Designing a minibinder against a Niallia capsid protein

The binder covers a surface made of the N-terminal loop and neighbouring strands of a putative minor capsid protein from Niallia. This surface mixes hydrophobic side chains with charged ones. The binding effects described here are predictions drawn from modelled structures, and nothing has been measured.

Target sequence: MVKVKPIPKKVLPHSIEYERYSGEGRNGPTYDMAITVNNVRIEPTSEKVVDSNGEQIQLKSKLFIDAVNSAPTVHLKEKSIVHFNGNDYYIQSVAPFYANSSMVHHWELRLI

Starting binder, 69 residues: MEESEIEEYVKEYLEYFAELFGIDYSIASKKEIEEGLKKIEEKVKKNSSYKSLFKILLMIFQVYLREEQ

Structure prediction before any mutation:
Amino acid sequence: MVKVKPIPKKVLPHSIEYERYSGEGRNGPTYDMAITVNNVRIEPTSEKVVDSNGEQIQLKSKLFIDAVNSAPTVHLKEKSIVHFNGNDYYIQSVAPFYANSSMVHHWELRLI
Amino acid sequence: MEESEIEEYVKEYLEYFAELFGIDYSIASKKEIEEGLKKIEEKVKKNSSYKSLFKILLMIFQVYLREEQ
């Protein structure tokens, strides 16, 4: 059974600034120090998802992060902030994807 | 060398899905690859677990098409 290669850098042309959600502080949410993550892919989308209240949420973008070629590795968490091209996005969900291995091949993130 | 590398990616990703879904396919031509991708797409639409990886295959194939021109 052949492992699927990491996502090639040719389709990961973007860099983001990532601030991990660390909890709620007195003045609202708090975040870890921003980290630049290179070799990612962010795409606009018109996809909608349904939240826990049954309300549709319009996604702004999807973000692809490869377990090997995207660097550095960061801990991905819902509610975290992604900065790209002058826009701020919040991570609505983090989905790990496995090919034919127990290790994550890549993540797809829904950004709002 | 880059063209050989991207062609390898197309082959590997396509082979993964073909094995997964039991699809017969050919890589002898661009048209045959596109026919295989369409068959895989029909299977992926019914199984969201593979949607992300299939999108990546499509992105890789778009690079392949550009480099073959």

At the start, binder helix 1 runs along target V4, K5 and P8. Helix 3 stretches from target F97, H106 and F64 to target K10. Each variant adds mutations to the running best and is compared with it, and they are carried forward only if the variant takes its place. Residues belong to the binder unless identified as the target's.

1. Is the pair E15R and I56V predicted to enhance affinity, reduce it or leave it unchanged? Enhance it, so this becomes the running best. In helix 1, R15 grazes target V2, where glutamate made no lasting contact. In helix 3, the smaller V56 stays against target I7 but leaves target H106. L53 now meets target H105, while Y16 loses target N100. Valine may let the helix settle more comfortably, but neither mutation can be credited alone.

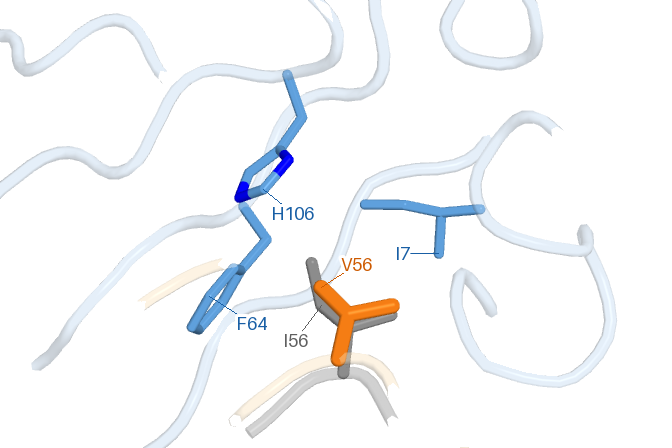
I56V beside target I7, F64 and H106, with the old side chain in gray, the new one in orange and target residues in blue. Throughout, dashed lines are the polar contacts of just the one model drawn; some don't hold up in repeat predictions, and the text doesn't count them.

2. Are Y16F and S49K a good idea or a bad one for binding? Neither, really: predicted binding holds steady. Without its hydroxyl, residue 16 loses a hydrogen bond to the backbone of target A99. The ring still lies against target V4 and A99 and trades target V2 for N100, suggesting that it matters more than the hydroxyl. Like serine, K49 only brushes target F97.

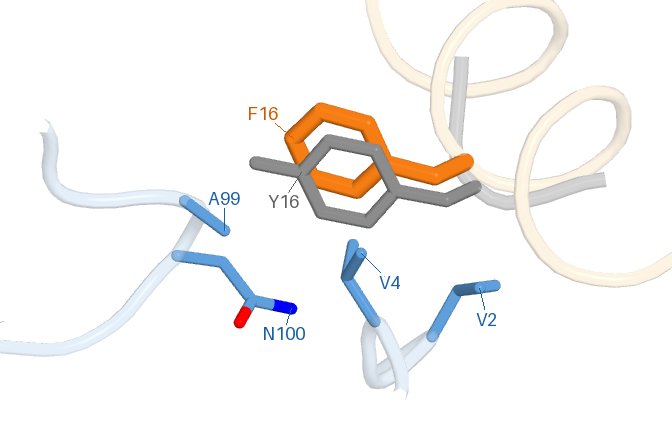
Y16F with target V2, V4, A99 and N100.

3. Would a variant with K55W and V63F be expected to keep, gain or lose binding? It is likely to lose a great deal. Tryptophan touches target E43 and F64 but cannot replace the lysine's salt bridge to E43. Further along helix 3, F63 adds target K10 to its contact with V11, while M59 comes off target F64. The lost charge pair, crowding by the large rings, or both could be responsible.

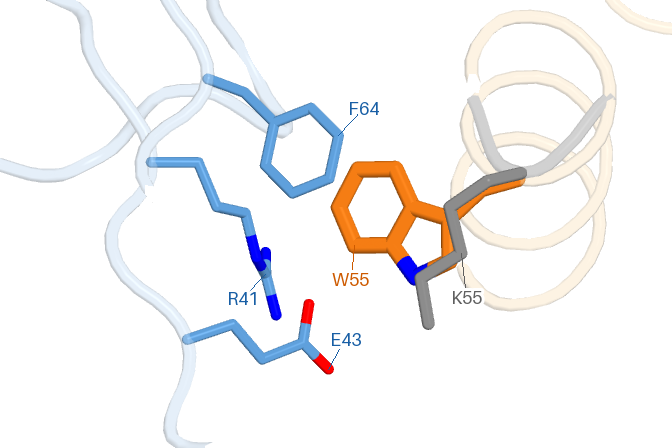
K55W with target R41, E43 and F64.

4. Do Y16F and I40V affect how the binder holds the target? They don't appear to in the prediction. F16 again gives up the hydrogen bond and rests against target V4, A99 and N100. Residue 40, in helix 2, makes no lasting target contact in either form, and E8 gains a salt bridge to target K5. This second result supports the idea that the hydroxyl is dispensable.

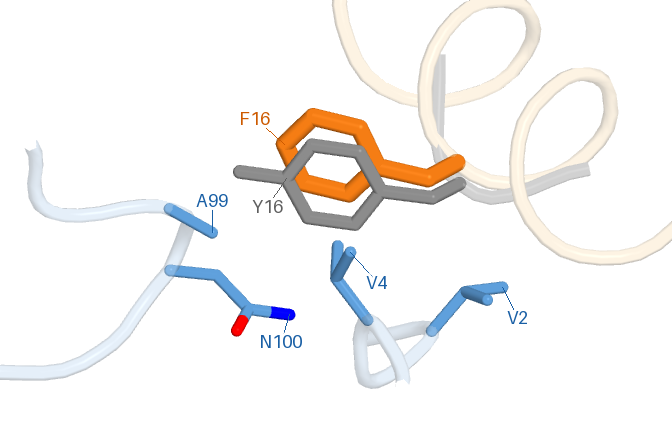
Y16F among target V2, V4, A99 and N100.

5. How should I60V with E67R be classed? As affinity-reducing, by prediction. Shortening residue 60 keeps its contact with target P8 but removes the one with V11. Reversing the charge at 67, at the end of helix 3, ends the salt bridge to target K10. E12 picks up target K3 and V4, apparently without making up for these losses.

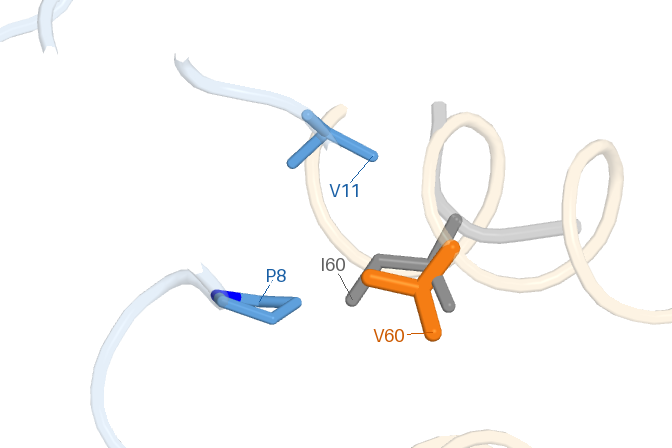
I60V with target P8 and V11.

6. Is it a good idea to combine S52M and M59L? A bad one: predicted binding drops sharply. S52 lies against target F97 and hydrogen-bonds to target H106 and E108. Methionine cannot reproduce those bonds and instead leans on target F64 and E108. L59 keeps target V11 and R41 but loses F64, as does K55. Y50 and L53 now touch target F97, and L53 leaves target H105. With so much shifting, the cause is hard to assign.

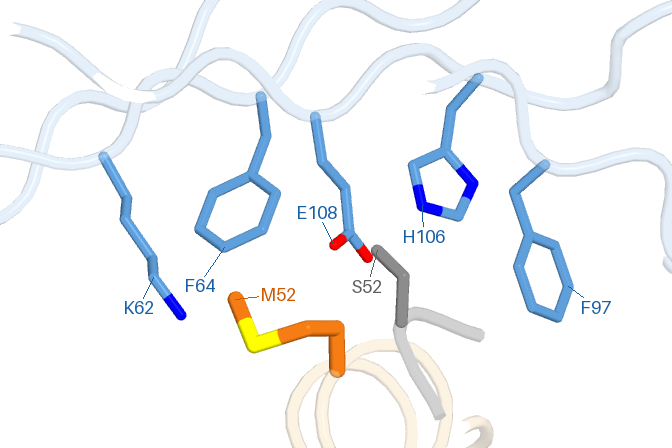
S52M with target K62, F64, F97, H106 and E108.

7. Is the variant with Y13I and M59V likely to keep, gain or lose binding? It is expected to lose heavily, and the model cannot place it reliably. Y13 had covered target V4 and hydrogen-bonded to the backbone of target K5, while M59 spanned target V11, R41 and F64. Both replacements are shorter and branch near the backbone, so they may fall short of these partners.

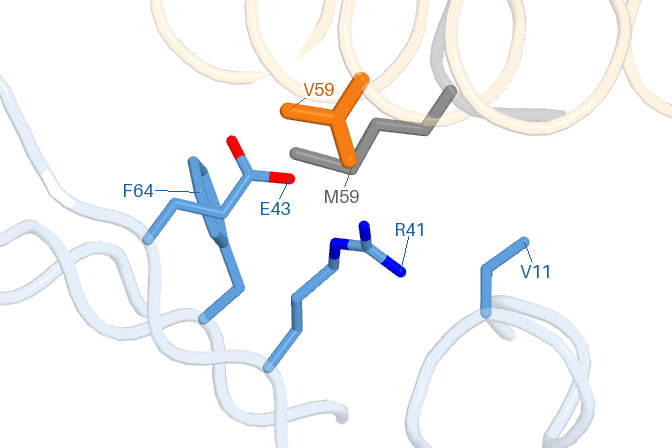
M59V with target V11, R41, E43 and F64.

8. Do Y13M and E67R change predicted binding? Not noticeably. M13 only skims target V4 and loses the bond to the target K5 backbone, but Y9 now hydrogen-bonds to the backbone of target K5 and P6, perhaps compensating. R67 puts a positive charge near target K10 in place of a salt bridge. Its being tolerated here points tentatively to I60V as the problem in variant 5.

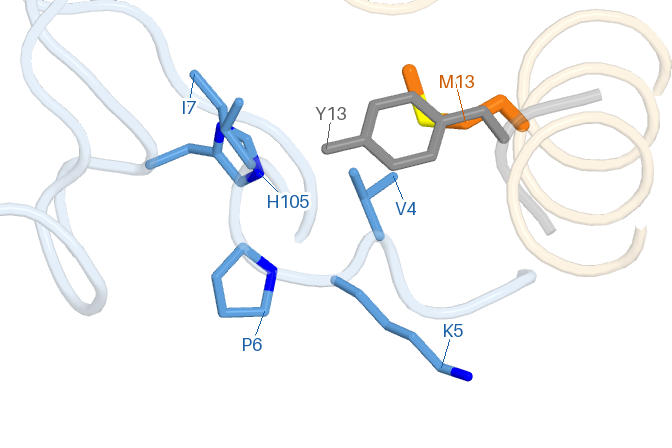
Y13M with target V4, K5, P6, I7 and H105.

9. Do R15S and Y50V count as enhancing, reducing or neutral? Neutral for predicted affinity. Serine gives up the arginine's light touch on target V2, and residue 50 has no lasting target contact before or after. K55 switches its salt bridge from target E43 to E108. The arginine's contact therefore seems to contribute little.

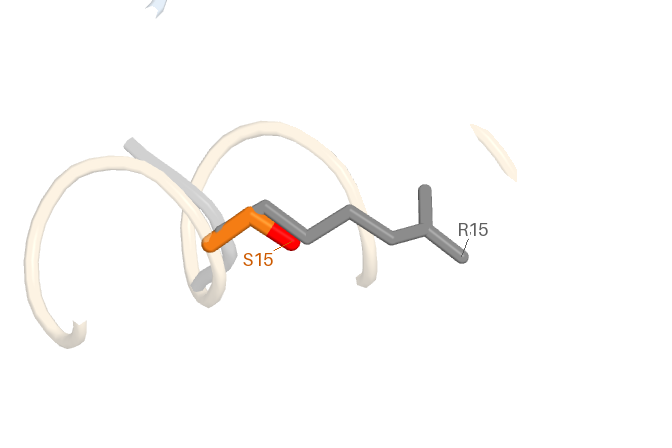
R15S, with no target residue near enough to be drawn.

10. Good idea or bad: Y16Q with L53E? Bad, with a steep fall in predicted binding and no dependable model of the complex. Glutamine removes the ring that covered target V2, V4 and A99. Glutamate puts a charge where leucine sat against target H105. Both make hydrophobic contact positions polar, which may make them costlier to bury.

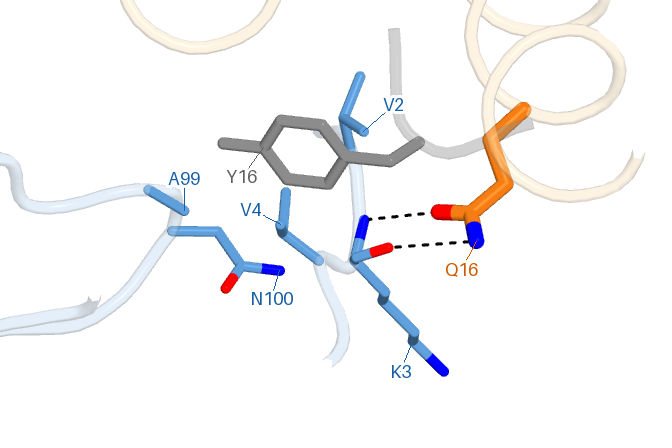
Y16Q with target V2, K3, V4, A99 and N100.

11. Should E3D and S48P be expected to keep, gain or lose binding? Most likely to keep it. Residue 3, early in helix 1, remains acidic and without a lasting target partner. Proline at the start of helix 3 drops the serine's faint contact with target F97. Helices often accept proline in their first turn, which may explain the tolerance.

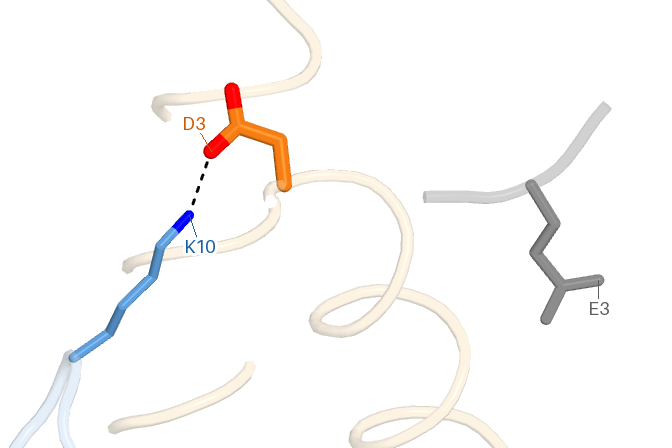
E3D near target K10, with the old binder laid onto the new pose.

12. Do S52D and E67Y have any effect on binding? They seem to: predicted binding weakens greatly, and the binder's placement becomes uncertain. Aspartate would bring a negative charge next to target E108, the serine's hydrogen-bond partner. Tyrosine cannot form the salt bridge to target K10. Since variant 8 tolerates losing that bridge, repulsion at 52 is the likelier explanation, though it is not tested alone.

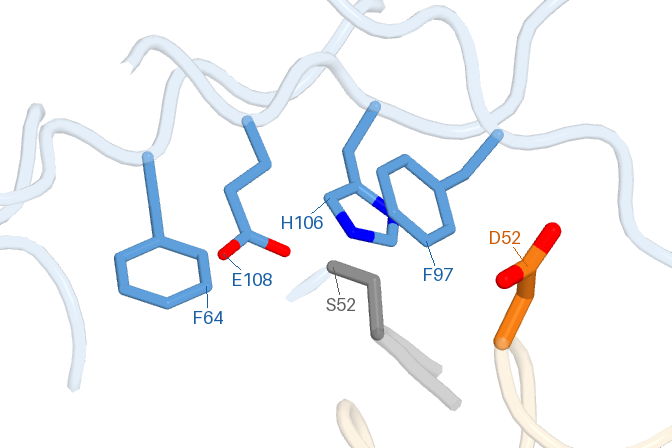
S52D with target F64, F97, H106 and E108.

13. Which category fits Y9I with S52M? Affinity-neutral, as computed. I9 keeps target P8 but lets go of target K5. M52 exchanges the serine's hydrogen bonds for packing against target A95, F97 and E108. V56 gains target H106, L53 moves from target H105 to F97, and Y16 leaves target A99. Methionine can evidently fit at 52, which casts suspicion on M59L, or its combination with S52M, in variant 6.

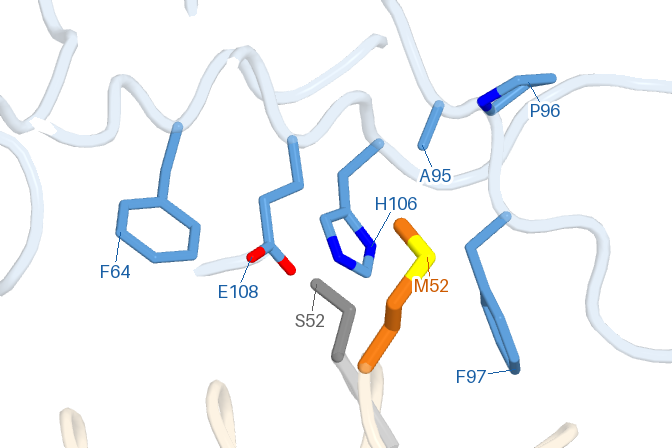
S52M with target F64, A95, P96, F97, H106 and E108.

14. Are E12G and S49R a good or a bad move? A good one: predicted affinity rises, and this becomes the running best. Glycine gives up the glutamate's contact with target K5 and just grazes target V2, while Y16 gains target M1. R49 brushes target F97 much as serine did. Removing a side chain may let the target's N-terminus lie closer to helix 1, but the contacts do not clearly explain the gain.

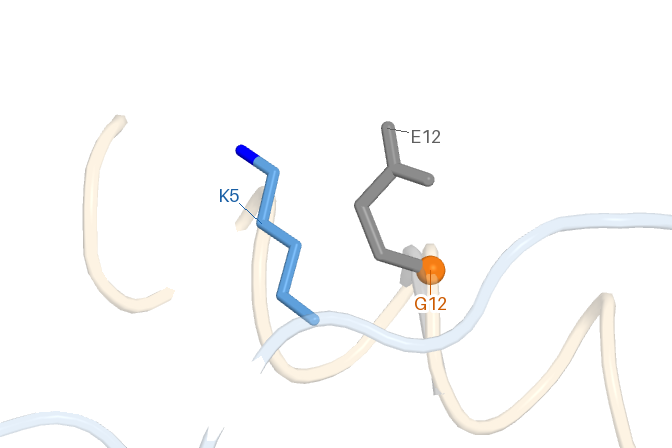
E12G beside target K5.

15. Is binding likely to be kept, gained or lost with M1L and Q62E? Kept, according to the prediction. The binder's first residue has no lasting target contact in either form. In helix 3, E62 comes just within reach of target R41, unlike glutamine. The charges are complementary, but the contact is probably too slight to matter.

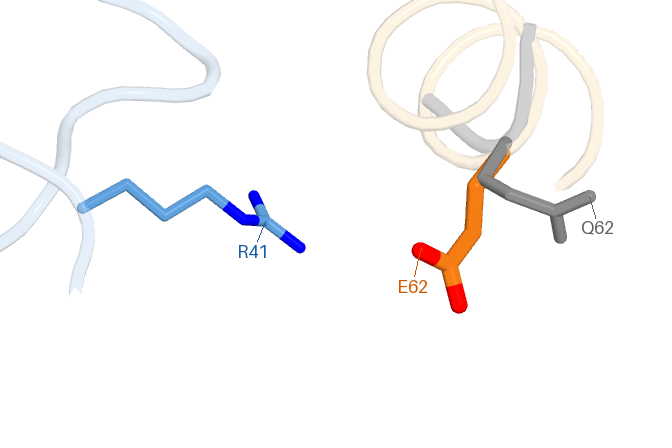
Q62E beside target R41.

16. Do L53H and E67S alter binding? Apparently so: predicted binding is much weaker. H53 keeps target H105, adds F97 and H106, and hydrogen-bonds to the backbone of target Y98. S67 loses the salt bridge to target K10. Although the binder gains contacts with target P8, K10 and V11, Y16 loses target M1 and its bond to target A99. A polar ring at 53 may unsettle the fit despite touching more residues.

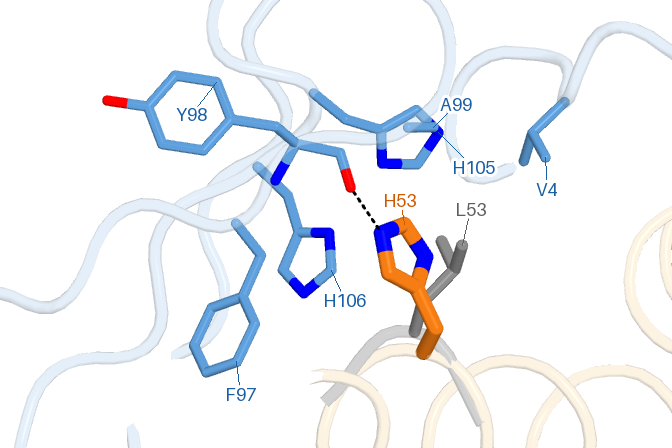
L53H with target V4, F97, Y98, A99, H105 and H106.

17. Is S52L with L53H enhancing, reducing or neutral? Strongly reducing for predicted affinity, with no trustworthy bound arrangement. Leucine cannot make the serine's bonds to target H106 and E108, and may adapt to the site less easily than flexible methionine. Histidine again replaces the leucine beside target H105. Its presence in both this variant and the previous one makes it a suspect, without isolating it.

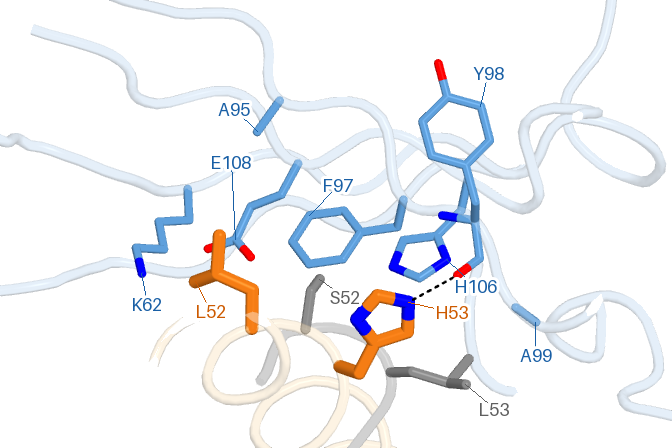
S52L and L53H with target K62, A95, F97, Y98, A99, H106 and E108.

18. Is pairing Y16E with E19Q a good idea? No, predicted binding falls a long way. E16 touches target K3 and V4 and hydrogen-bonds to N100, but loses the tyrosine's contacts with target M1, V2 and A99. Q19 gives up the glutamate's contact with target M1 and its hydrogen bond to the target V2 backbone. Helix 1 thus appears to lose much of its hold on the target's N-terminus.

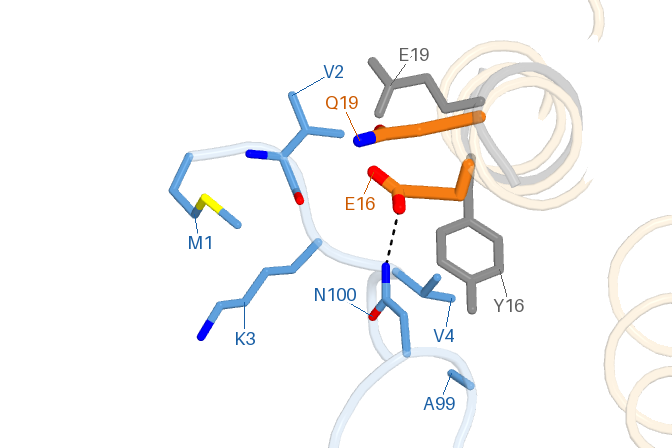
Y16E and E19Q with target M1, V2, K3, V4, A99 and N100.

19. Would Y13L with S52N be expected to keep, gain or lose binding? To lose much of it, and the model finds no convincing placement. Leucine lacks the hydroxyl that bonds to the target K5 backbone. Asparagine is polar but bulkier than serine, and may not fit between target H106 and E108. Both positions accept methionine in other variants, so lost hydrogen bonds alone are an incomplete explanation.

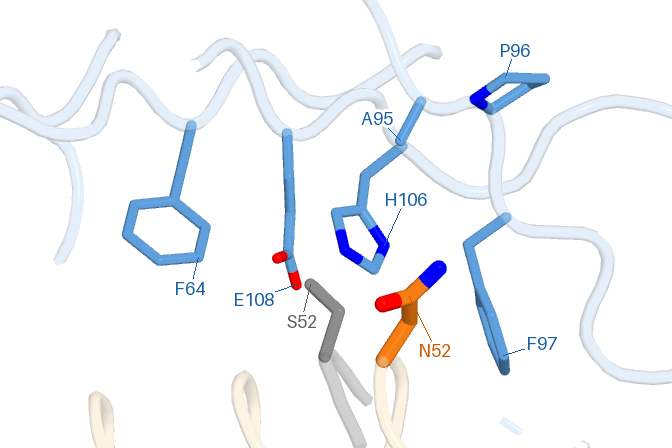
S52N with target F64, A95, P96, F97, H106 and E108.

The best design overall is variant 14, which carries E12G, E15R, S49R and I56V. It is predicted to bind far better than the starting binder, and its interface is modelled with confidence.

Final sequence: MEESEIEEYVKGYLRYFAELFGIDYSIASKKEIEEGLKKIEEKVKKNSRYKSLFKVLLMIFQVYLREEQ

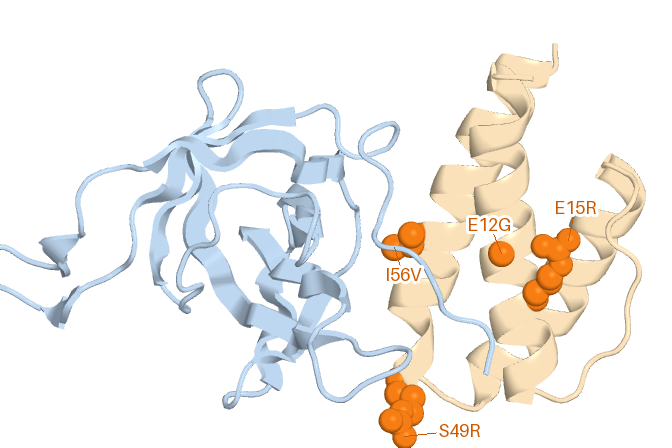
The final complex, with the target in pale blue, the binder in pale orange and the side chains that differ from the start as orange spheres.

Because mutations come in pairs, the preferences at individual positions are inferences. On helix 1, the predictions favor an aromatic ring at 16, either tyrosine or phenylalanine, against target V4 and A99. Y13 and E19 hydrogen-bond to the backbone of the target's N-terminal loop, and Y9 rests against target K5 and P8. Glycine at 12 belongs to an improving pair, while positions 1, 3, 15, 40, 48, 50 and 62 tolerate the changes tried.

On helix 3, the predictions favor a mostly hydrophobic face: L53 against target H105, a compact V56 against I7, a long, flexible M59 across V11, R41 and F64, and I60 against P8. Serine suits position 52, where it bonds to target H106 and E108, although methionine can be accommodated. K55 supplies a positive charge for target E43, while the salt bridge from E67 to target K10 seems less essential.

The predictions argue against polar replacements for the ring at 16 or the leucine at 53, shorter side chains at 59 or 60, and large rings at 55 and 63 together. They also disfavor variants with aspartate, asparagine or leucine at 52, or with isoleucine or leucine at 13.